# Nanobody substitutions against a HEPN domain-containing protein

The target is a HEPN domain-containing protein from the Bacteroidota/Chlorobiota group.

Target sequence: MSEVQERLQTARRRLDAAQCLHRNEFESDAINRLYFGVLESARALLLLRDLTPKTHKGTGMKLGQHFQNDVEVGLLTKLRQNREEADYDLWNPSSDEVEMWLGRADEFVDASAHIVGRE

Starting nanobody sequence: QVQLVESGGGMVQPGGSLRLSCAASGFTFKDSAMSWVRRAPGKGPEWVSTIGVFKGMTYYADSVKGRFTISRDNAKNTLYLQMNSLKPEDTALYYCARVYRGSIDVDGLMHWGQGTQVTVSS

Predicted complex (target, then binder):
Amino acid sequence: MSEVQERLQTARRRLDAAQCLHRNEFESDAINRLYFGVLESARALLLLRDLTPKTHKGTGMKLGQHFQNDVEVGLLTKLRQNREEADYDLWNPSSDEVEMWLGRADEFVDASAHIVGRE
Amino acid sequence: QVQLVESGGGMVQPGGSLRLSCAASGFTFKDSAMSWVRRAPGKGPEWVSTIGVFKGMTYYADSVKGRFTISRDNAKNTLYLQMNSLKPEDTALYYCARVYRGSIDVDGLMHWGQGTQVTVSS
């Protein structure tokens, strides 16, 4: 299995973990898993272009430069912000909100897998 | 209460066209990916097509690619399937469904409609 495929597999496992956490009402933990799932998927896409940025900021910038028409690039930033708010402000996202984030994260990972399978 | 109501089915000759509609209510339609699934007589459900949230990206089963077009009107909470160049093997009960996980299969679908019958026969 290639490193690209391994990262996509990890992304899917993290989304599975997020779904389990959500179903058990651990909503902020679910957001955390969604963020890191989408991040792994973004890293898989960038590896297709031989890019391995070392920072979260670098990952987001390169993702936008190369894939802004293919995946929801802004999702990574939105999930990061939600994770930070949940951690610092003791804010817990609603179940409906997490369900929306799960759906968008799943679409991101599926779109990434289609790109990887095409190339 | 989530409701999905399909319409637009009927009988057509091979090579004909039909346009299916799905009226959605009870959830935020624009935030959900939506799918068409069909069930031929004596067979299990077969995924046909999905339209996503991000830029309305579309996906099709190989058996319908180039002949079917999925679309959505978020202002009217309506999903569409334009079916052209219909074949006898397209004969099935067609359902719309709300996607939860897995945008290209039936395992991640939730909330199914009652279905609309499409029959392609000489």

All structures and all effects of sequence changes described here are computed predictions, not measurements.

## Design 1: Y100->R

The verdict on Y100->R is reduced predicted binding. In the starting nanobody, Y100 of the CDR3 loop lies against the target's helical residues Q19 and L102. With arginine there, the binder cannot be placed reliably, perhaps because a flexible, charged chain is a poor stand-in for a flat ring. The starting sequence remains the template, the best design so far, on which the next substitution is made.

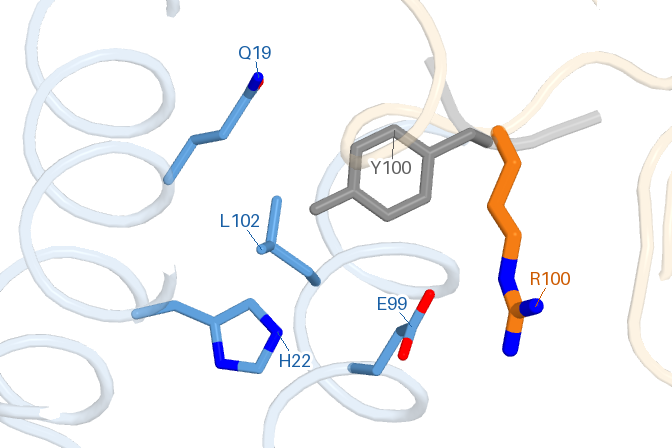
Y100->R beside target Q19, H22, E99 and L102, with the old side chain gray, the new one orange and the target's residues blue. Throughout, dashed lines are the polar contacts of just the one model drawn; the text goes by what most predictions agree on, which may be fewer bonds.

## Design 2: F54->L

The F54->L variant is predicted to bind the target worse. Binder F54, in CDR2, rests on target D70, V71 and E72, and its backbone hydrogen-bonds to target E107. Leucine is also hydrophobic but yields no dependable pose, which suggests that hydrophobicity alone is not enough here. The template keeps F54.

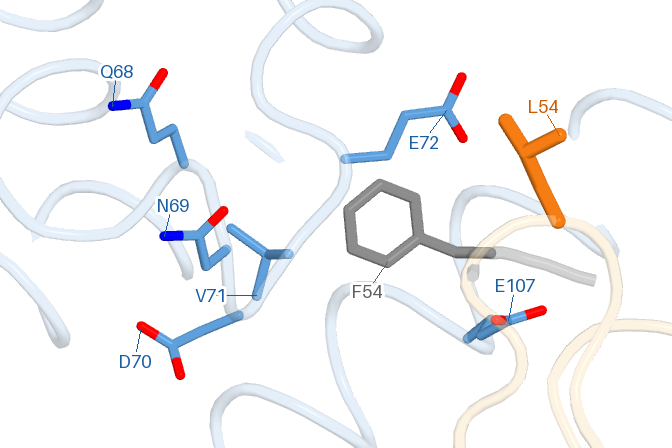
F54->L, overlaid on the template's pose, near target D70, V71, E72 and E107.

## Design 3: M57->R

Let's talk about M57->R. It leaves predicted binding about the same. Binder M57, in CDR2, leans on target D70. Arginine keeps that contact and adds hydrogen bonds to the backbone of target N69 and D70. New hydrogen bonds need not bring a net gain, since polar groups give up water to form them. The substitution is not carried forward.

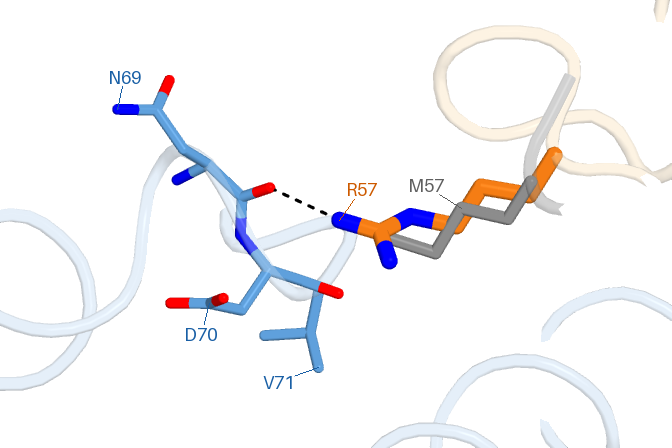
M57->R beside target N69, D70 and V71.

## Design 4: F54->I

Note on F54->I: predicted binding goes down. Isoleucine replaces the ring that covers target D70, V71 and E72, and the binder's placement becomes uncertain. As with leucine, a smaller, branched side chain probably cannot reproduce the broad face of phenylalanine. The template is unchanged.

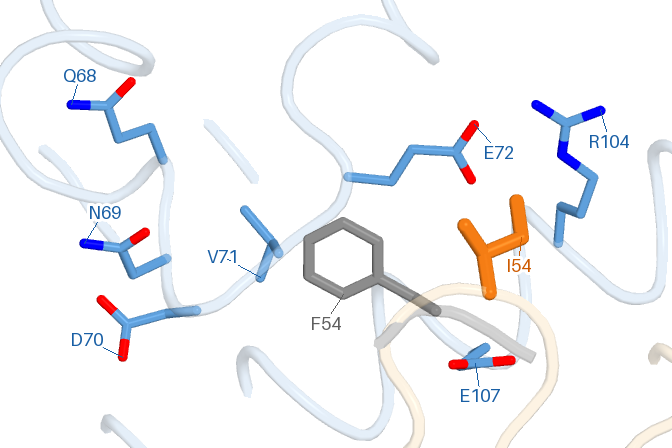
F54->I, overlaid on the template's pose, near target D70, V71, E72, R104 and E107.

## Design 5: M110->S

The verdict on M110->S is improved predicted binding. Binder position 110, in CDR3, only grazes target E99 with either side chain, so its own contacts do not explain the gain.

The changes lie elsewhere. Binder D31 gains a salt bridge to target R104, binder R98 gains one to target D96, and binder K55 hydrogen-bonds to the backbone of target N69. Meanwhile, binder S103 loses its hydrogen bonds to target D110. The smaller residue may let the binder settle differently. This design becomes the template.

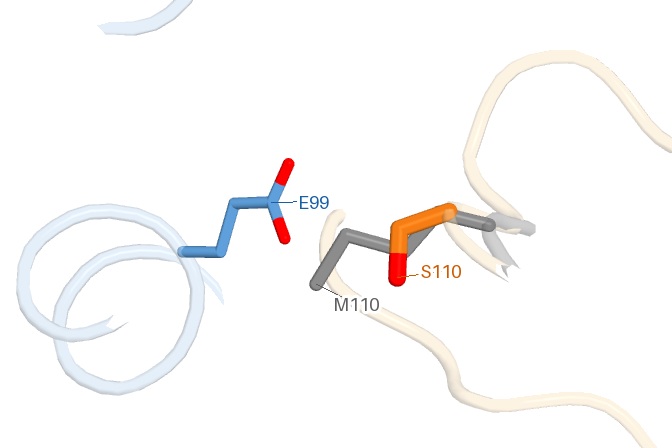
M110->S near target E99, with the earlier binder overlaid on the variant's pose.

## Design 6: F54->R

The F54->R variant is predicted to bind far worse. In the new template, binder F54 touches target N69 as well as D70, V71 and E72. Arginine might seem suited to those acidic neighbors, yet no trustworthy complex emerges. The patch appears to favor a ring's packing over a complementary charge, and F54 stays.

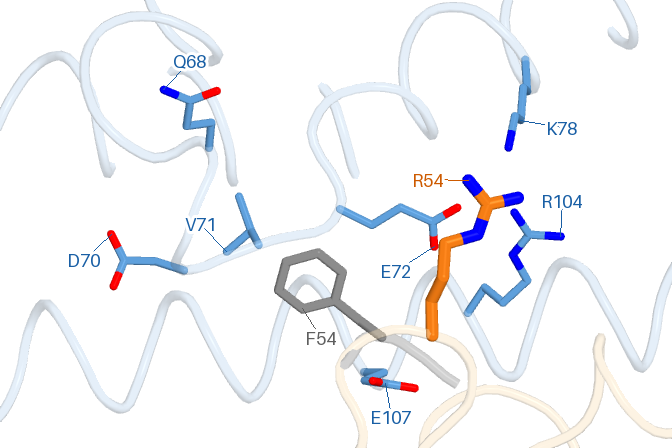
F54->R, overlaid on the template's pose, near target D70, V71, E72, K78 and E107.

## Design 7: Y100->R

Let's talk about Y100->R on the template carrying S110. It badly hurts predicted binding. Binder Y100 now lies against target Q19, H22, E99 and L102, and its backbone hydrogen-bonds to that of target G103. Arginine again leaves the pose unresolved. Losses on both templates suggest a mismatch with the site itself, and the tyrosine is retained.

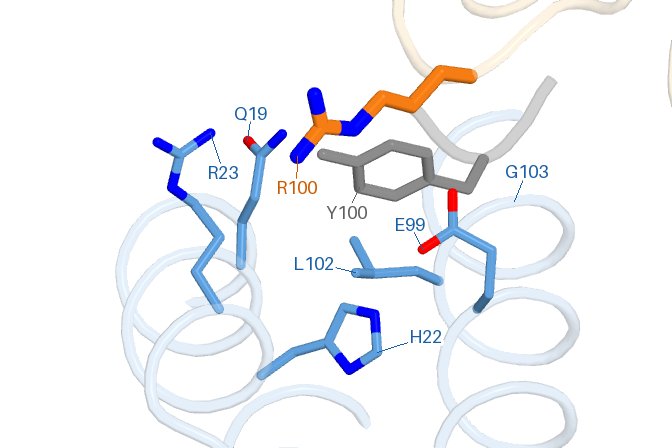
Y100->R among target Q19, H22, R23, E99, L102 and G103.

## Design 8: D31->M

Note on D31->M: computed binding goes down. Binder D31, in CDR1, touches target M100 and forms a salt bridge with target R104. Methionine could in principle pack there, but it has no charge to pair with the arginine. That is the likely cost, although the variant's pose is too uncertain to inspect. D31 stays.

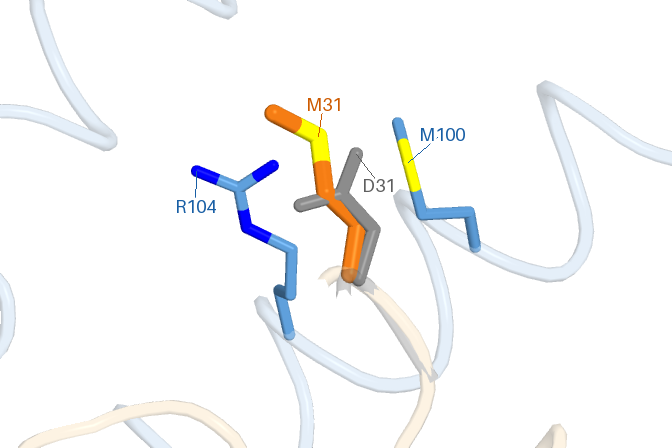
D31->M beside target M100 and R104.

## Design 9: F54->P

The verdict on F54->P is sharply reduced predicted binding. Proline removes the ring spanning target N69 through E72, and the binder finds no convincing position. Proline also restricts the backbone and lacks an amide hydrogen, so it may disrupt the backbone hydrogen bond to target E107 too. The template stands.

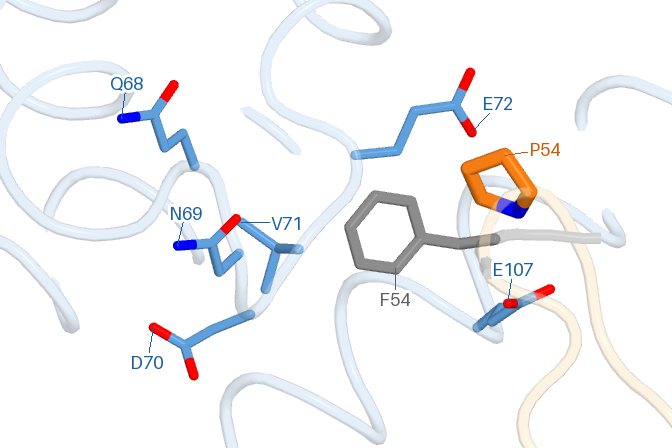
F54->P, overlaid on the template's pose, near target N69, D70, V71, E72 and E107.

## Design 10: V53->L

For the V53->L variant, the modelled interface is weaker. Binder V53, in CDR2, sits against target R104, with a backbone hydrogen bond to target E107. Leucine is only one carbon larger, yet it gives no reliable arrangement. Room beside this target helix may be limited. The template keeps valine.

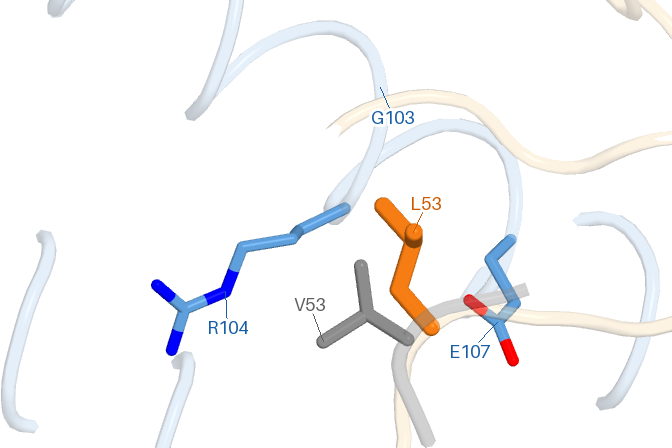
V53->L beside target G103, R104 and E107.

## Design 11: I104->R

Let's talk about I104->R. It greatly helps predicted binding. Binder I104, in CDR3, has no consistent contact with the target, whereas arginine forms a salt bridge with target D110. A long, positive side chain evidently suits this acidic helix position.

Binder Y100 loses its contact with target H22, and binder R101 loses a hydrogen bond to the backbone of target L15, but the new charge pair appears to outweigh both. The template now carries M110->S + I104->R.

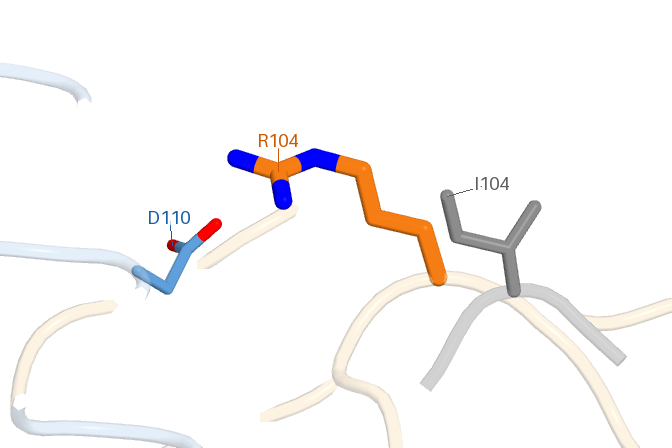
I104->R beside target D110.

## Design 12: V53->R

Note on V53->R: predicted binding drops steeply. Locally, arginine looks attractive. It keeps valine's contacts, touches target G103 and hydrogen-bonds to its backbone, and forms a salt bridge with target E107. Binder M57 and S103 also regain contact with target D70 and D110, respectively.

However, the salt bridges from binder D31 to target R104 and from binder R98 to target D96 disappear, as does the contact of binder F54 with target N69. The bulky residue probably shifts the binder away from more valuable interactions, so a substitution must be judged across the whole interface. V53 stays.

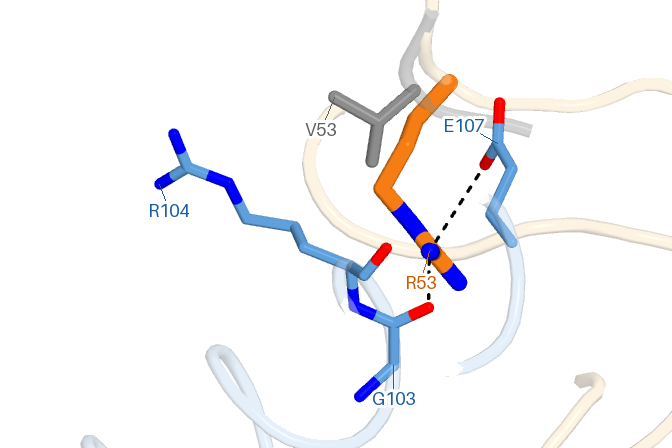
V53->R beside target G103, R104 and E107.

## Design 13: M57->R

The verdict on M57->R in the current template is improved predicted binding. As in design 3, arginine rests on target D70 and hydrogen-bonds to the backbone of target N69 and D70. This time, though, the methionine it replaces has no stable contact to give up, which may explain the different result. A substitution's value can depend on its background. The template becomes M57->R + I104->R + M110->S.

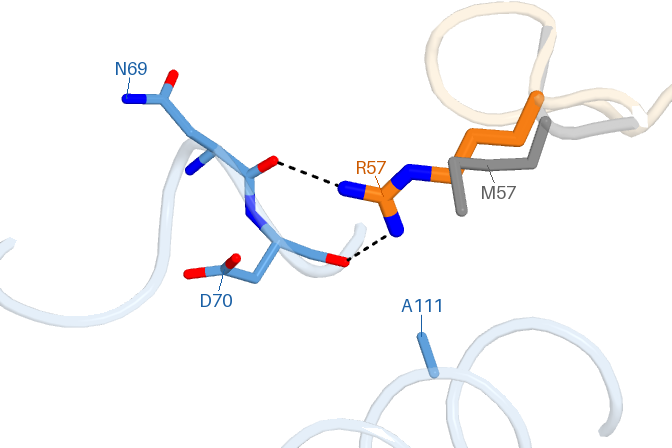
M57->R near target N69, D70 and A111.

## Design 14: F54->Y

The F54->Y variant is predicted to bind far worse. Tyrosine keeps the contacts with target V71, E72 and E107 and adds hydrogen bonds to the backbone of target Q68 and V71, but it no longer lies against N69 and D70. Accommodating the hydroxyl probably moves the ring off part of its seat. Even this close relative does not replace F54 in the template.

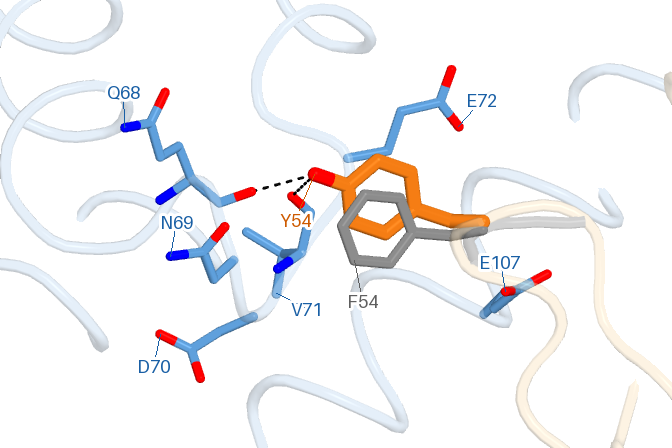
F54->Y among target Q68, N69, D70, V71, E72 and E107.

## Design 15: R101->E

Let's talk about R101->E. It severely hurts predicted binding. Binder R101, in CDR3, forms salt bridges with target D16 and D106, hydrogen-bonds to Q19, and lies along L15, L102 and D106. Glutamate would bring a negative charge to those aspartates, and repulsion plausibly explains why no credible pose results. R101 is retained.

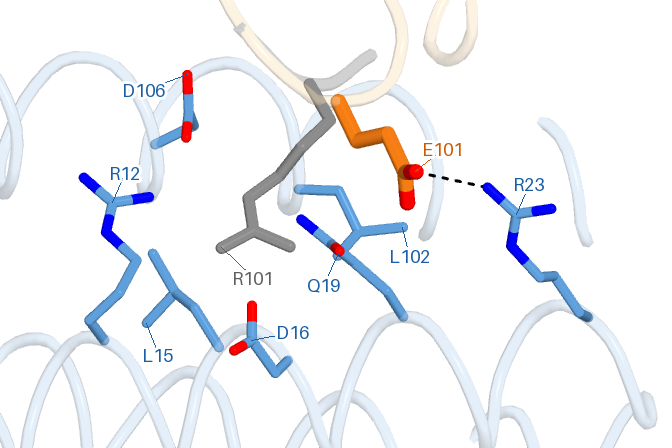
R101->E among target L15, D16, Q19, L102 and D106.

## Design 16: R104->E

Note on the binder's R104->E: expected binding goes down. The salt bridge with target D110 is gone, and glutamate finds no lasting partner. Binder R57 also stops packing against target D70. Together with design 11, this suggests that positive charge is what helps at binder position 104. The template keeps arginine.

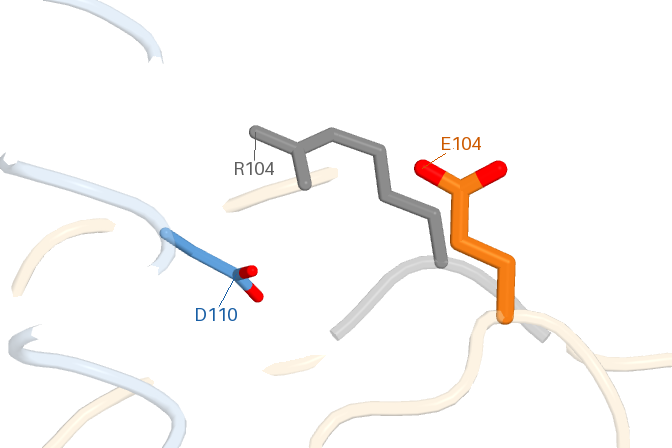
Binder R104->E beside target D110.

## Design 17: Y100->A

The verdict on Y100->A is reduced predicted binding. Alanine preserves the contact with target E99 and the backbone hydrogen bond with target G103, but does not reach Q19 or L102. Binder R101 gains packing against target D16, apparently too little to compensate. The tyrosine side chain thus seems to contribute beyond what the backbone supplies, and it stays.

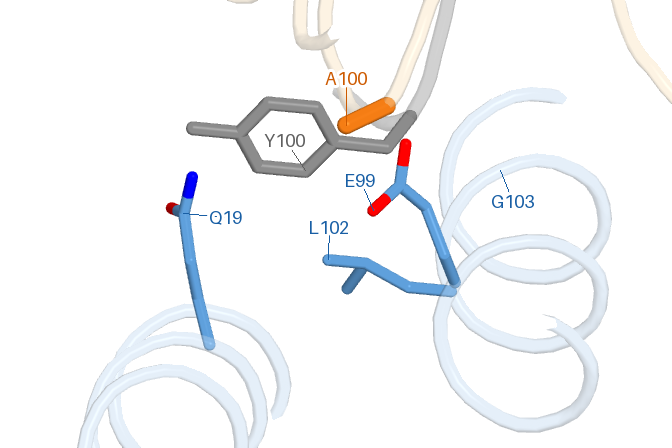
Y100->A beside target Q19, E99, L102 and G103.

## Design 18: R101->K

For the R101->K variant, the modelled interface is far weaker. Lysine keeps the salt bridge with target D16 and the hydrogen bond to Q19, but loses the bridge to D106 and the packing along L15, L102 and D106. A new hydrogen bond from binder Y100 to target Q19 does not rescue it. Charge alone seems insufficient: arginine's broad guanidinium group can span both aspartates, while lysine's compact tip engages only D16. The template is unchanged.

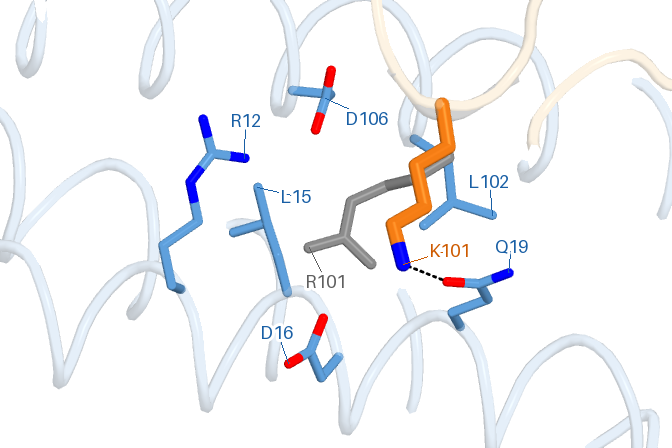
R101->K among target L15, D16, Q19, L102 and D106.

## The resulting nanobody

The best design overall is design 13, carrying M57->R + I104->R + M110->S. It is predicted to bind far better than the starting nanobody, and its interface is modelled with confidence.

Final sequence: QVQLVESGGGMVQPGGSLRLSCAASGFTFKDSAMSWVRRAPGKGPEWVSTIGVFKGRTYYADSVKGRFTISRDNAKNTLYLQMNSLKPEDTALYYCARVYRGSRDVDGLSHWGQGTQVTVSS

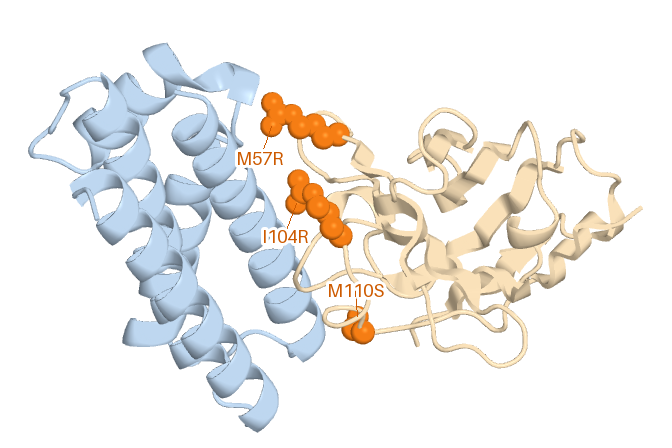
The whole final complex, with the target pale blue, the binder pale orange and the side chains that differ from the start as orange spheres.

## What this target wants from a binder

The predictions favor arginines placed to meet a largely helical, acidic surface. In CDR3, binder R101 links target D16 and D106, binder R104 pairs with target D110, and binder R98, which is never varied here, pairs with target D96 and E99. The charges are reversed in CDR1, where binder D31 meets target R104.

They also favor particular shapes. Phenylalanine at binder position 54 covers target N69 through E72 and outperforms every replacement tried. Tyrosine at binder position 100 reaches target Q19 and L102, and compact valine at 53 fits against target R104. The backbones of binder V53 and F54 hold target E107, while that of binder G102 holds target D106.

Serine is preferred to methionine at binder position 110, and in the final model it hydrogen-bonds to target E99. Once binder S110 and R104 are present, arginine is also favored at position 57, where it engages the backbone of target N69 and D70.

The predictions argue against larger side chains at binder position 53, loss of the acid at 31, acids at 101 or 104, and removal of the rings at 54 and 100. Even the conservative F54->Y and R101->K are costly. Nor does an acidic target welcome positive charge everywhere: arginine at binder positions 53, 54 or 100 lowers predicted binding.